# Antibody Fv variants against a Bacillaceae cytosolic protein

The starting design is an antibody Fv whose heavy chain (HC) and light chain (LC) sit across helices and loops of a cytosolic protein from Bacillaceae. All structures and binding effects here are computed; none is measured.

Target sequence: MKTIYDVRQLLKKYGTYIYTGNRLGDLELMEMEIEELQQYGFIQKEDYISAKLLLRKETAIIRDQQKREGKNK

Starting design: VH: QVQLVQSGAEVKKPGSSVKVSCKASGGTSDKYSISWVRQAPGQGLEYLGYIVSINGNTNYNEKFKGRVTITADKSTSTAYMELSSLRSEDTAVYYCARVERKSFSVSRVKMVWGQGTMVTVSS VL: DVVMTQSPLSLPVTLGQPASISCRSSQSLLTYSGENLLNWFQQRPGQSPRRLIYKGSNRDSGVPDRFSGSGSGTDFTLKISRVEAEDVGVYYCMQQNEGRWTFGQGTKLEIK

Here is the predicted structure of the unmutated complex.
Amino acid sequence: MKTIYDVRQLLKKYGTYIYTGNRLGDLELMEMEIEELQQYGFIQKEDYISAKLLLRKETAIIRDQQKREGKNK
Amino acid sequence: QVQLVQSGAEVKKPGSSVKVSCKASGGTSDKYSISWVRQAPGQGLEYLGYIVSINGNTNYNEKFKGRVTITADKSTSTAYMELSSLRSEDTAVYYCARVERKSFSVSRVKMVWGQGTMVTVSS
Amino acid sequence: DVVMTQSPLSLPVTLGQPASISCRSSQSLLTYSGENLLNWFQQRPGQSPRRLIYKGSNRDSGVPDRFSGSGSGTDFTLKISRVEAEDVGVYYCMQQNEGRWTFGQGTKLEIK
């Protein structure tokens, strides 16, 4: 698992489609769903760890971008 | 709602095997797991393992690994638990439980239990 | 492995009075998202288990509001605000981790 697209495909396999139009909000919802899938044993620990790291990394990038944009306004 | 009906009571001799079935009806999701739990007379609940419907992944309690096998047949909506090399200590009521996911917008995990199957192991 | 310890193991209660059951986990059940992976089950005499509470404090569908769950991390409590005759049975806490389940020993609730 290498990209956020891969995380979306994993979630789609389990019937979860998250496209709200807010990227940060989507990433947070995706992380909640990944956590629930792991809690109930639907996905293996390897997929859980990989997805969680990818989501956290992308979330941090977007939050840093939003802080810089708000600071420049 | 989903209903789970288990196979009938069984009397077995030590050293033999038992296979308990758990048939689901009324389910609306193909995204579920079946967990198996047992309860010896007068005792508490003990986890055996589970199977995931979508990918067939299984997980077993290490205490029973090597003796327990959990399978599923999607075409009949039936899960099975087989316990081999039976001993008198395996005398218990065996339960299946279905953990089902709904759509994300109603992110709620439903849990339904079968009625239980008494397995008696005696000489 | 996680060890789940319930207290008390036997709980005689007068009808209409409150009851409280404690559950302690050997490891924290709190997730990074702030949820506790702790469930409570009721097993009436001769019946299958029924989930009452999930994720520490959420009542399952059809569970009366006299049942409540509280606690976080390692210490959890199931409370019944006013015990009714139908509440007789054995109560179990259960943790789940990657689909694996660990039950407490059970608490037998009786009407005295």

Numbering is sequential along each chain. Binder residues carry HC or LC; all others belong to the target.

HC Lys31 and HC Ile54 lie against target Tyr14, while HC Val52, HC Val99 and HC Val109 cover Tyr40 and Phe42. HC Arg101 forms a salt bridge with Glu33. The light chain meets the helix bearing Glu35, Gln38 and Gln39.

## HC Trp104

The variant with tryptophan in place of HC Phe104 is predicted to bind about as well as the start, which remains the running best. Phenylalanine makes no steady contact from this CDR-H3 position, and the larger ring only grazes target Gly15.

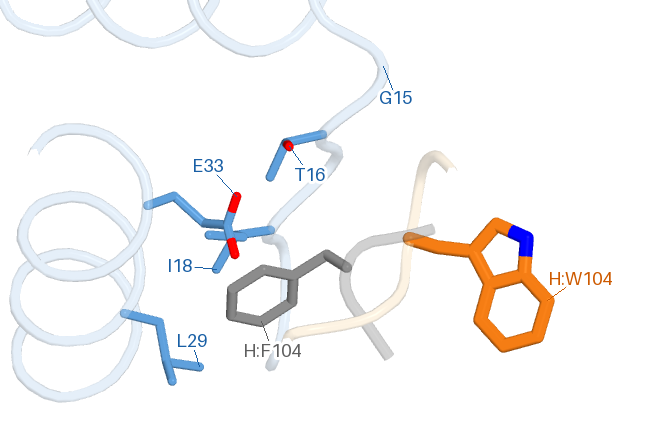
Tryptophan (orange) in place of HC Phe104 (gray), with target Gly15, Thr16 and Ile18 (blue). Here and below, any dashes link polar atoms that lie close in one sampled model; the text follows the consensus of the predictions, so the two can differ.

## HC Asn31, HC Asp33 and LC Phe32

With asparagine in place of HC Lys31, aspartate in place of HC Ser33 and phenylalanine in place of LC Tyr32, the predicted interface is far worse. Originally, the lysine rests on target Tyr14 and Gly15, the serine brushes Phe42, and the tyrosine meets Glu35 and Lys52. The variant cannot be placed reliably, so the cause stays unresolved.

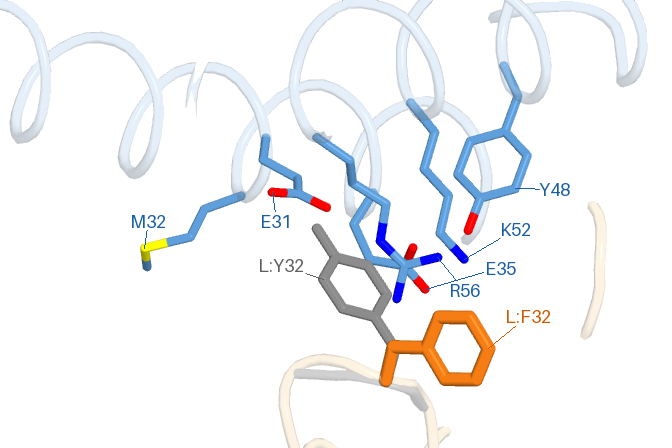
Phenylalanine in place of LC Tyr32, overlaid on the earlier pose, near target Glu35 and Lys52.

## HC Glu109

Predicted binding with glutamate in place of HC Val109 worsens. Valine sits against target Glu36 and Tyr40. The variant has no dependable pose, but an acid beside Glu36 would plausibly be repelled.

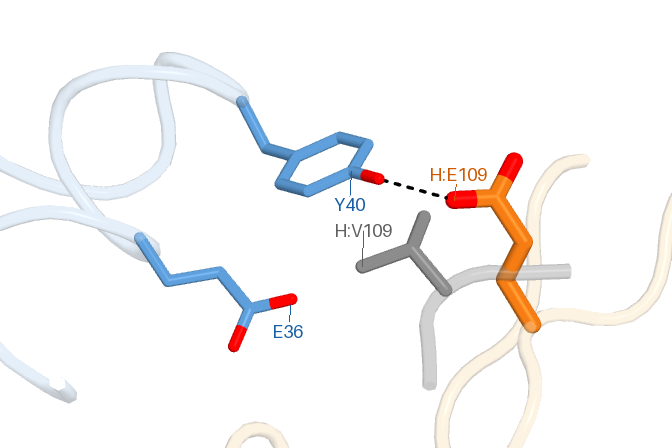
Glutamate in place of HC Val109, with target Glu36 and Tyr40.

## HC Leu50

Leucine in place of HC Tyr50 seems to diminish predicted affinity. Tyrosine covers target Gly41 and hydrogen-bonds to its backbone. Leucine's side chain cannot make that bond, a possible explanation, though the variant's placement is uncertain.

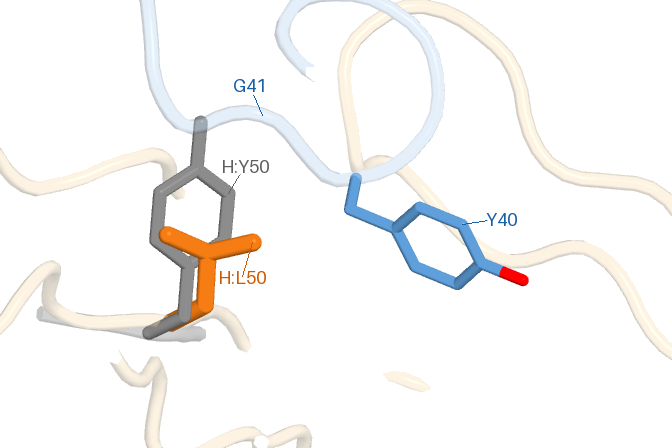
Leucine in place of HC Tyr50, with target Tyr40 and Gly41.

## LC Leu33

Here leucine in place of LC Ser33 is examined. Modelled binding is enhanced, making this the running best. Serine scarcely reaches target Glu35 from CDR-L1, whereas leucine settles against it, probably using the nonpolar stem of the glutamate.

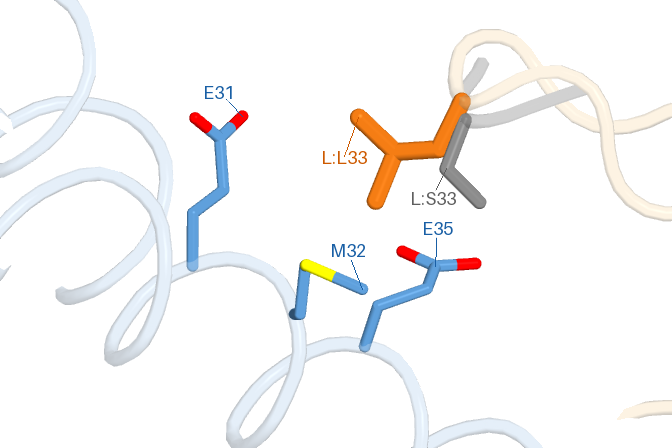
Leucine in place of LC Ser33, with target Glu31, Met32 and Glu35.

## HC Arg54, HC Met99 and HC Asn103

With arginine in place of HC Ile54, methionine in place of HC Val99 and asparagine in place of HC Ser103, the target is expected to be bound about as well as by the running best. Arginine keeps the contacts with Lys13 and Tyr14 and adds a hydrogen bond to the Lys13 backbone. Methionine still meets Tyr40, and asparagine, like serine, skims Gly15. HC Arg101 gains a salt bridge to Glu36 and LC Leu33 reaches Met32, yet no net benefit appears and the set is dropped.

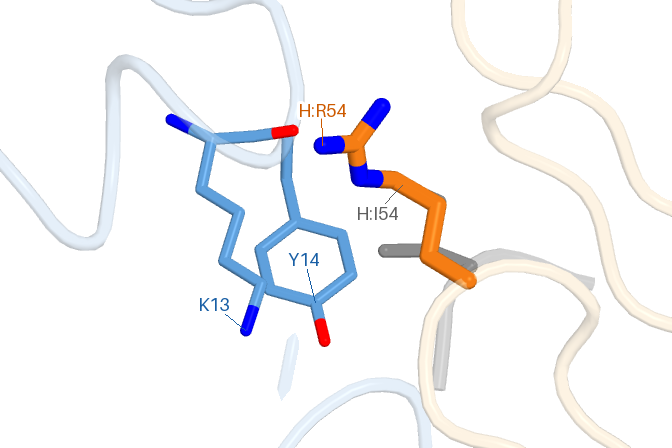
Arginine in place of HC Ile54, with target Lys13 and Tyr14.

## HC Arg57

The variant with arginine in place of HC Asn57 is a stronger predicted binder and becomes the running best. Asparagine hardly reaches target Gln44; arginine lies along it and hydrogen-bonds to the backbone of Gly41 and Phe42. HC Arg101 also gains a salt bridge to Glu36. These gains apparently outweigh the bonds HC Asn55 loses to Tyr14 and the Phe42 backbone.

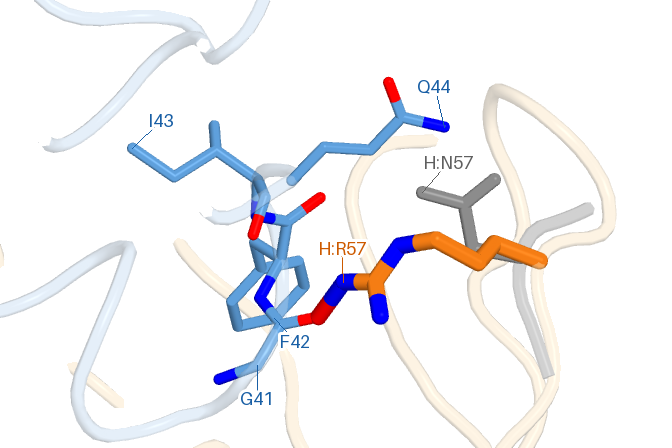
Arginine in place of HC Asn57, with target Gly41, Phe42 and Gln44.

## LC Phe33

The computed interface with phenylalanine in place of LC Leu33 is worse than that of the running best. The ring extends contact from target Glu35 to Glu31 and Met32, but LC Tyr32 loses its hold on Glu31, and HC Ser107 its hydrogen bond to Glu36. The extra bulk may displace other contacts.

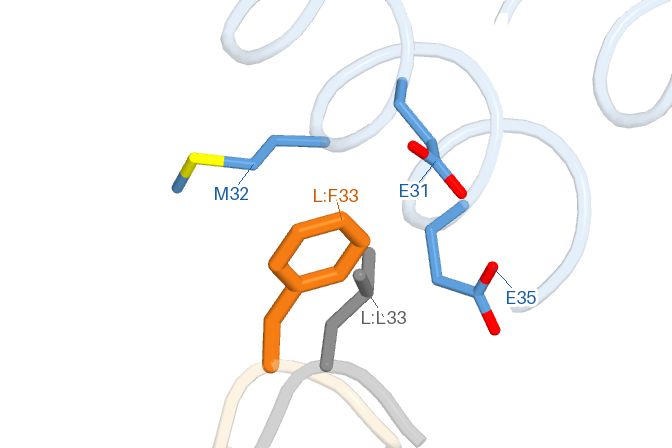
Phenylalanine in place of LC Leu33, with target Glu31, Met32 and Glu35.

## HC Trp54

Predicted binding with tryptophan in place of HC Ile54 worsens. Tryptophan keeps target Tyr14 but trades Lys13 for Phe42. The light chain gains contacts, while HC Lys31 leaves Gly15, HC Val99 leaves Phe42 and HC Arg101 loses its Glu36 salt bridge. The large ring may shift how the Fv sits.

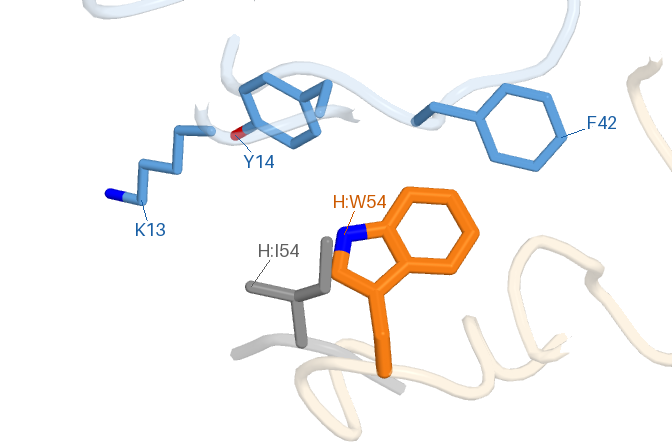
Tryptophan in place of HC Ile54, with target Lys13, Tyr14 and Phe42.

## HC Phe105

Phenylalanine in place of HC Ser105 seems to leave predicted affinity intact, and is not kept. Both residues only brush the target around Thr16, so the ring probably buries little surface.

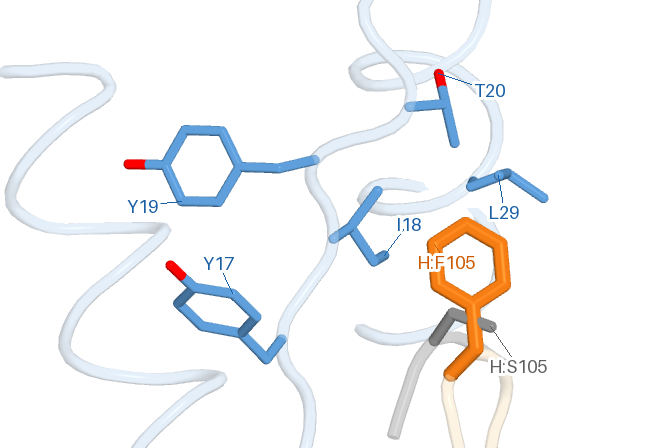
Phenylalanine in place of HC Ser105, with target Tyr17, Ile18 and Thr20.

## LC Asn35

Here asparagine in place of LC Glu35 is examined. Computed binding is enhanced, and the mutation is carried forward. A hydrogen bond to target Gln39 gives way to one with target Glu35, which LC Thr31 now also engages. LC Tyr32 gains contact with Arg56, while LC Glu98 loses a bond to Gln38. A neutral amide plausibly suits this acidic helix better than another negative charge.

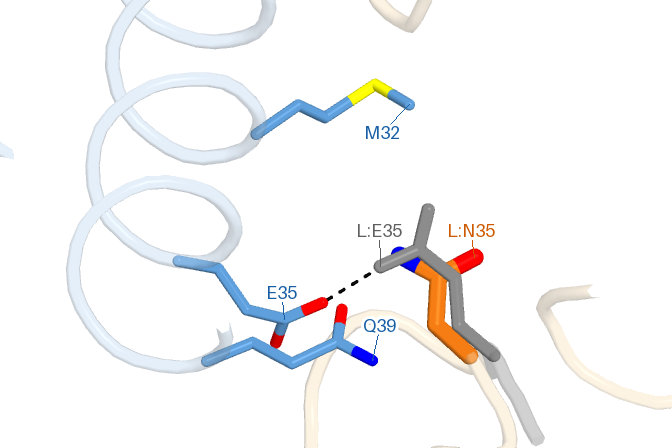
Asparagine in place of LC Glu35, with target Met32, Glu35 and Gln39.

## LC Asp32

With aspartate in place of LC Tyr32, the target is expected to be bound about as well as before, and tyrosine stays. The ring hydrogen-bonds to Glu31 and rests against it, Lys52 and Arg56. Aspartate forms salt bridges with the two basic residues but sits near Glu31 and Glu35, so attraction and repulsion may offset each other.

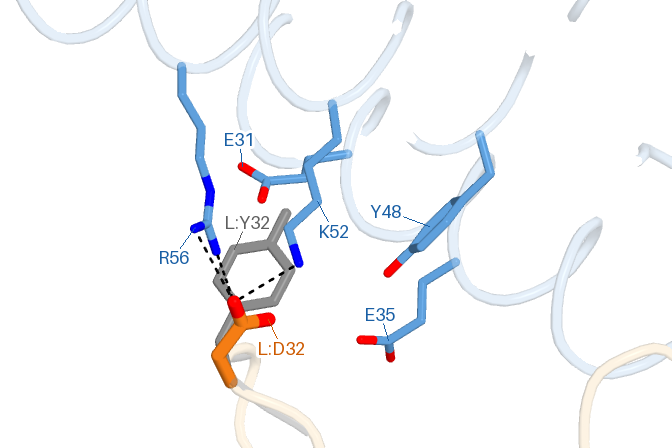
Aspartate in place of LC Tyr32, with target Glu31, Glu35, Lys52 and Arg56.

## HC Val31, HC Thr33 and HC Gly104

The variant with valine in place of HC Lys31, threonine in place of HC Ser33 and glycine in place of HC Phe104 is a stronger predicted binder and becomes the running best. Valine keeps target Tyr14 and exchanges Gly15 for Phe42, which threonine contacts as serine does. Glycine makes backbone hydrogen bonds with Gly15 and Tyr17, which phenylalanine merely grazes. Nonpolar cover for the two aromatic rings may help, but no single mutation can take the credit.

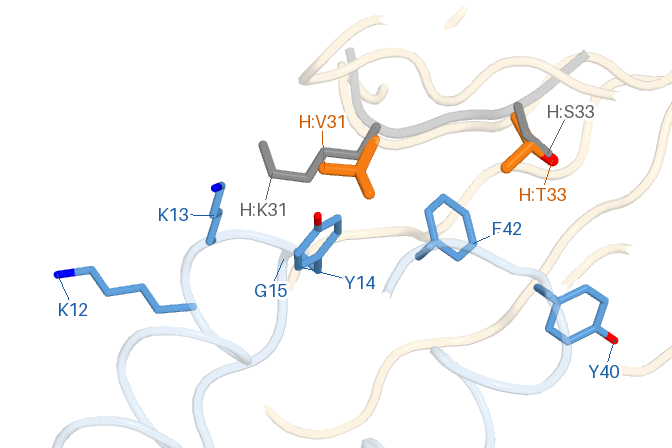
Valine in place of HC Lys31 and threonine in place of HC Ser33, with target Tyr14 and Phe42.

## HC Leu104

The predicted interface with leucine in place of HC Gly104 roughly equals that of the running best, so glycine stays. The backbone bonds to target Gly15 and Tyr17 give way to faint contact, suggesting they are dispensable.

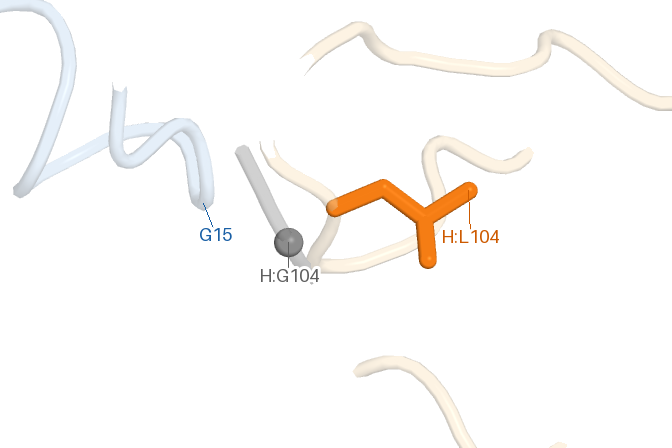
Leucine in place of HC Gly104, with target Gly15.

## HC Val33

Modelled binding with valine in place of HC Thr33 holds, and threonine is retained. These similarly shaped residues both rest on target Phe42, so the hydroxyl appears unnecessary. HC Tyr50 loses its bond to the Gly41 backbone without evident cost, hinting that this bond alone does not explain that tyrosine's value.

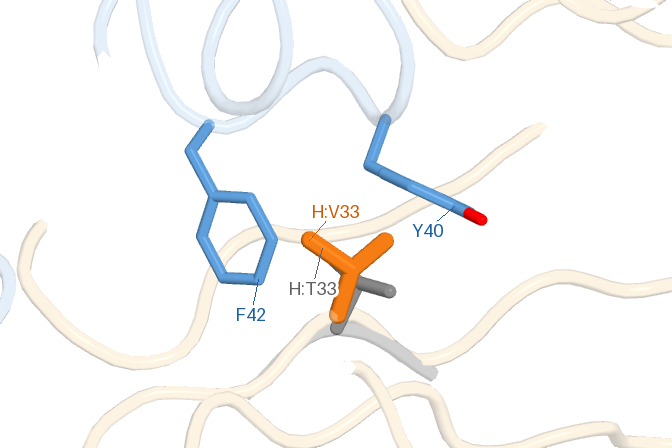
Valine in place of HC Thr33, with target Tyr40 and Phe42.

## HC Val32, HC Phe101 and LC His31

Together, valine in place of HC Tyr32, phenylalanine in place of HC Arg101 and histidine in place of LC Thr31 seem to diminish predicted affinity greatly. Valine, like tyrosine, hardly meets target Phe42, and histidine keeps the hydrogen bond to Glu35 without the packing. Phenylalanine touches Glu36, Leu37 and Phe42 but forfeits arginine's salt bridges to Glu33 and Glu36 and its bonds to Thr16 and the Tyr14 backbone.

HC Val99 and HC Gly104 also lose contacts, while HC Ser103 and LC Lys55 gain some. Losing the arginine network is the likeliest cause, though it is not tested alone.

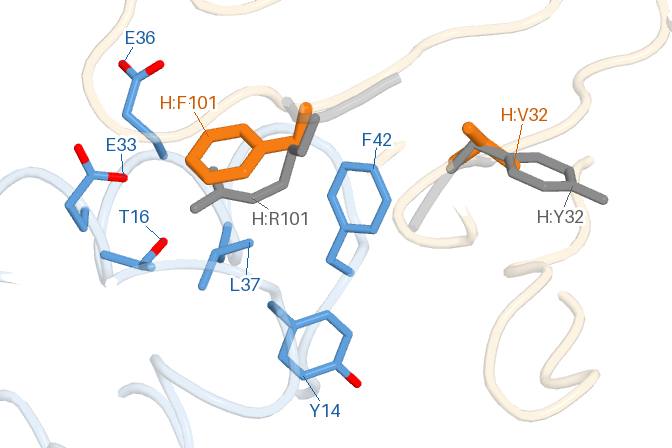
Phenylalanine in place of HC Arg101 and valine in place of HC Tyr32, with target Glu33, Glu36 and Phe42.

## HC His104

Here histidine in place of HC Gly104 is examined. Predicted binding is essentially unaffected, and glycine remains. The backbone bond to target Gly15 survives while that to Tyr17 goes, again suggesting a tolerant position.

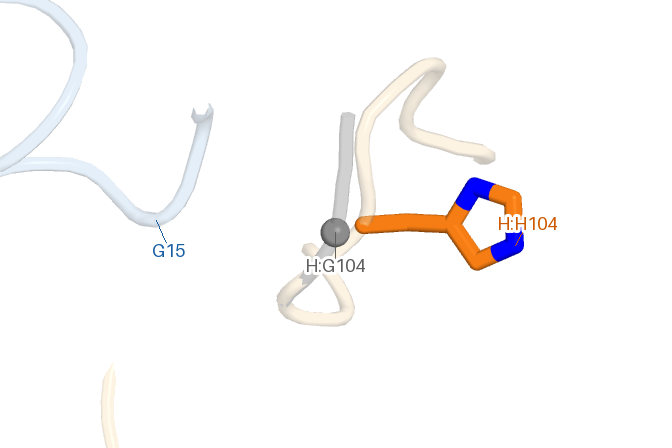
Histidine in place of HC Gly104, with target Gly15.

## The overall best design

The best design carries HC Val31, HC Thr33, HC Arg57, HC Gly104, LC Leu33 and LC Asn35. It is predicted to bind far better than the start, with a confidently modelled interface.

Final design: VH: QVQLVQSGAEVKKPGSSVKVSCKASGGTSDVYTISWVRQAPGQGLEYLGYIVSINGRTNYNEKFKGRVTITADKSTSTAYMELSSLRSEDTAVYYCARVERKSGSVSRVKMVWGQGTMVTVSS VL: DVVMTQSPLSLPVTLGQPASISCRSSQSLLTYLGNNLLNWFQQRPGQSPRRLIYKGSNRDSGVPDRFSGSGSGTDFTLKISRVEAEDVGVYYCMQQNEGRWTFGQGTKLEIK

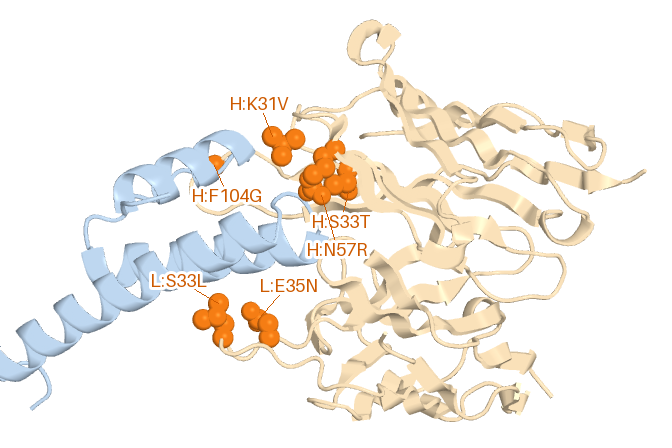
The final complex, with the target pale blue, the binder pale orange and side chains that differ from the start as orange spheres.

## What the predictions favor

Over target Tyr14, Tyr40 and Phe42, the predictions favor compact, largely nonpolar side chains: valines at HC 31, 52, 99 and 109, threonine or valine at HC 33, and isoleucine at HC 54. The loop at Gly41 suits HC Tyr50 and a long hydrogen-bond donor, HC Arg57.

Along the acidic helix, they favor a positive charge at HC 101, a neutral amide at LC 35 and a medium-sized hydrophobic residue at LC 33. HC 104 and HC 105 tolerate varied side chains, and LC 32 accepts tyrosine or aspartate.

They disfavor glutamate at HC 109 or LC 35, leucine at HC 50, bulky rings at HC 54 or LC 33 and, probably, giving up HC Arg101.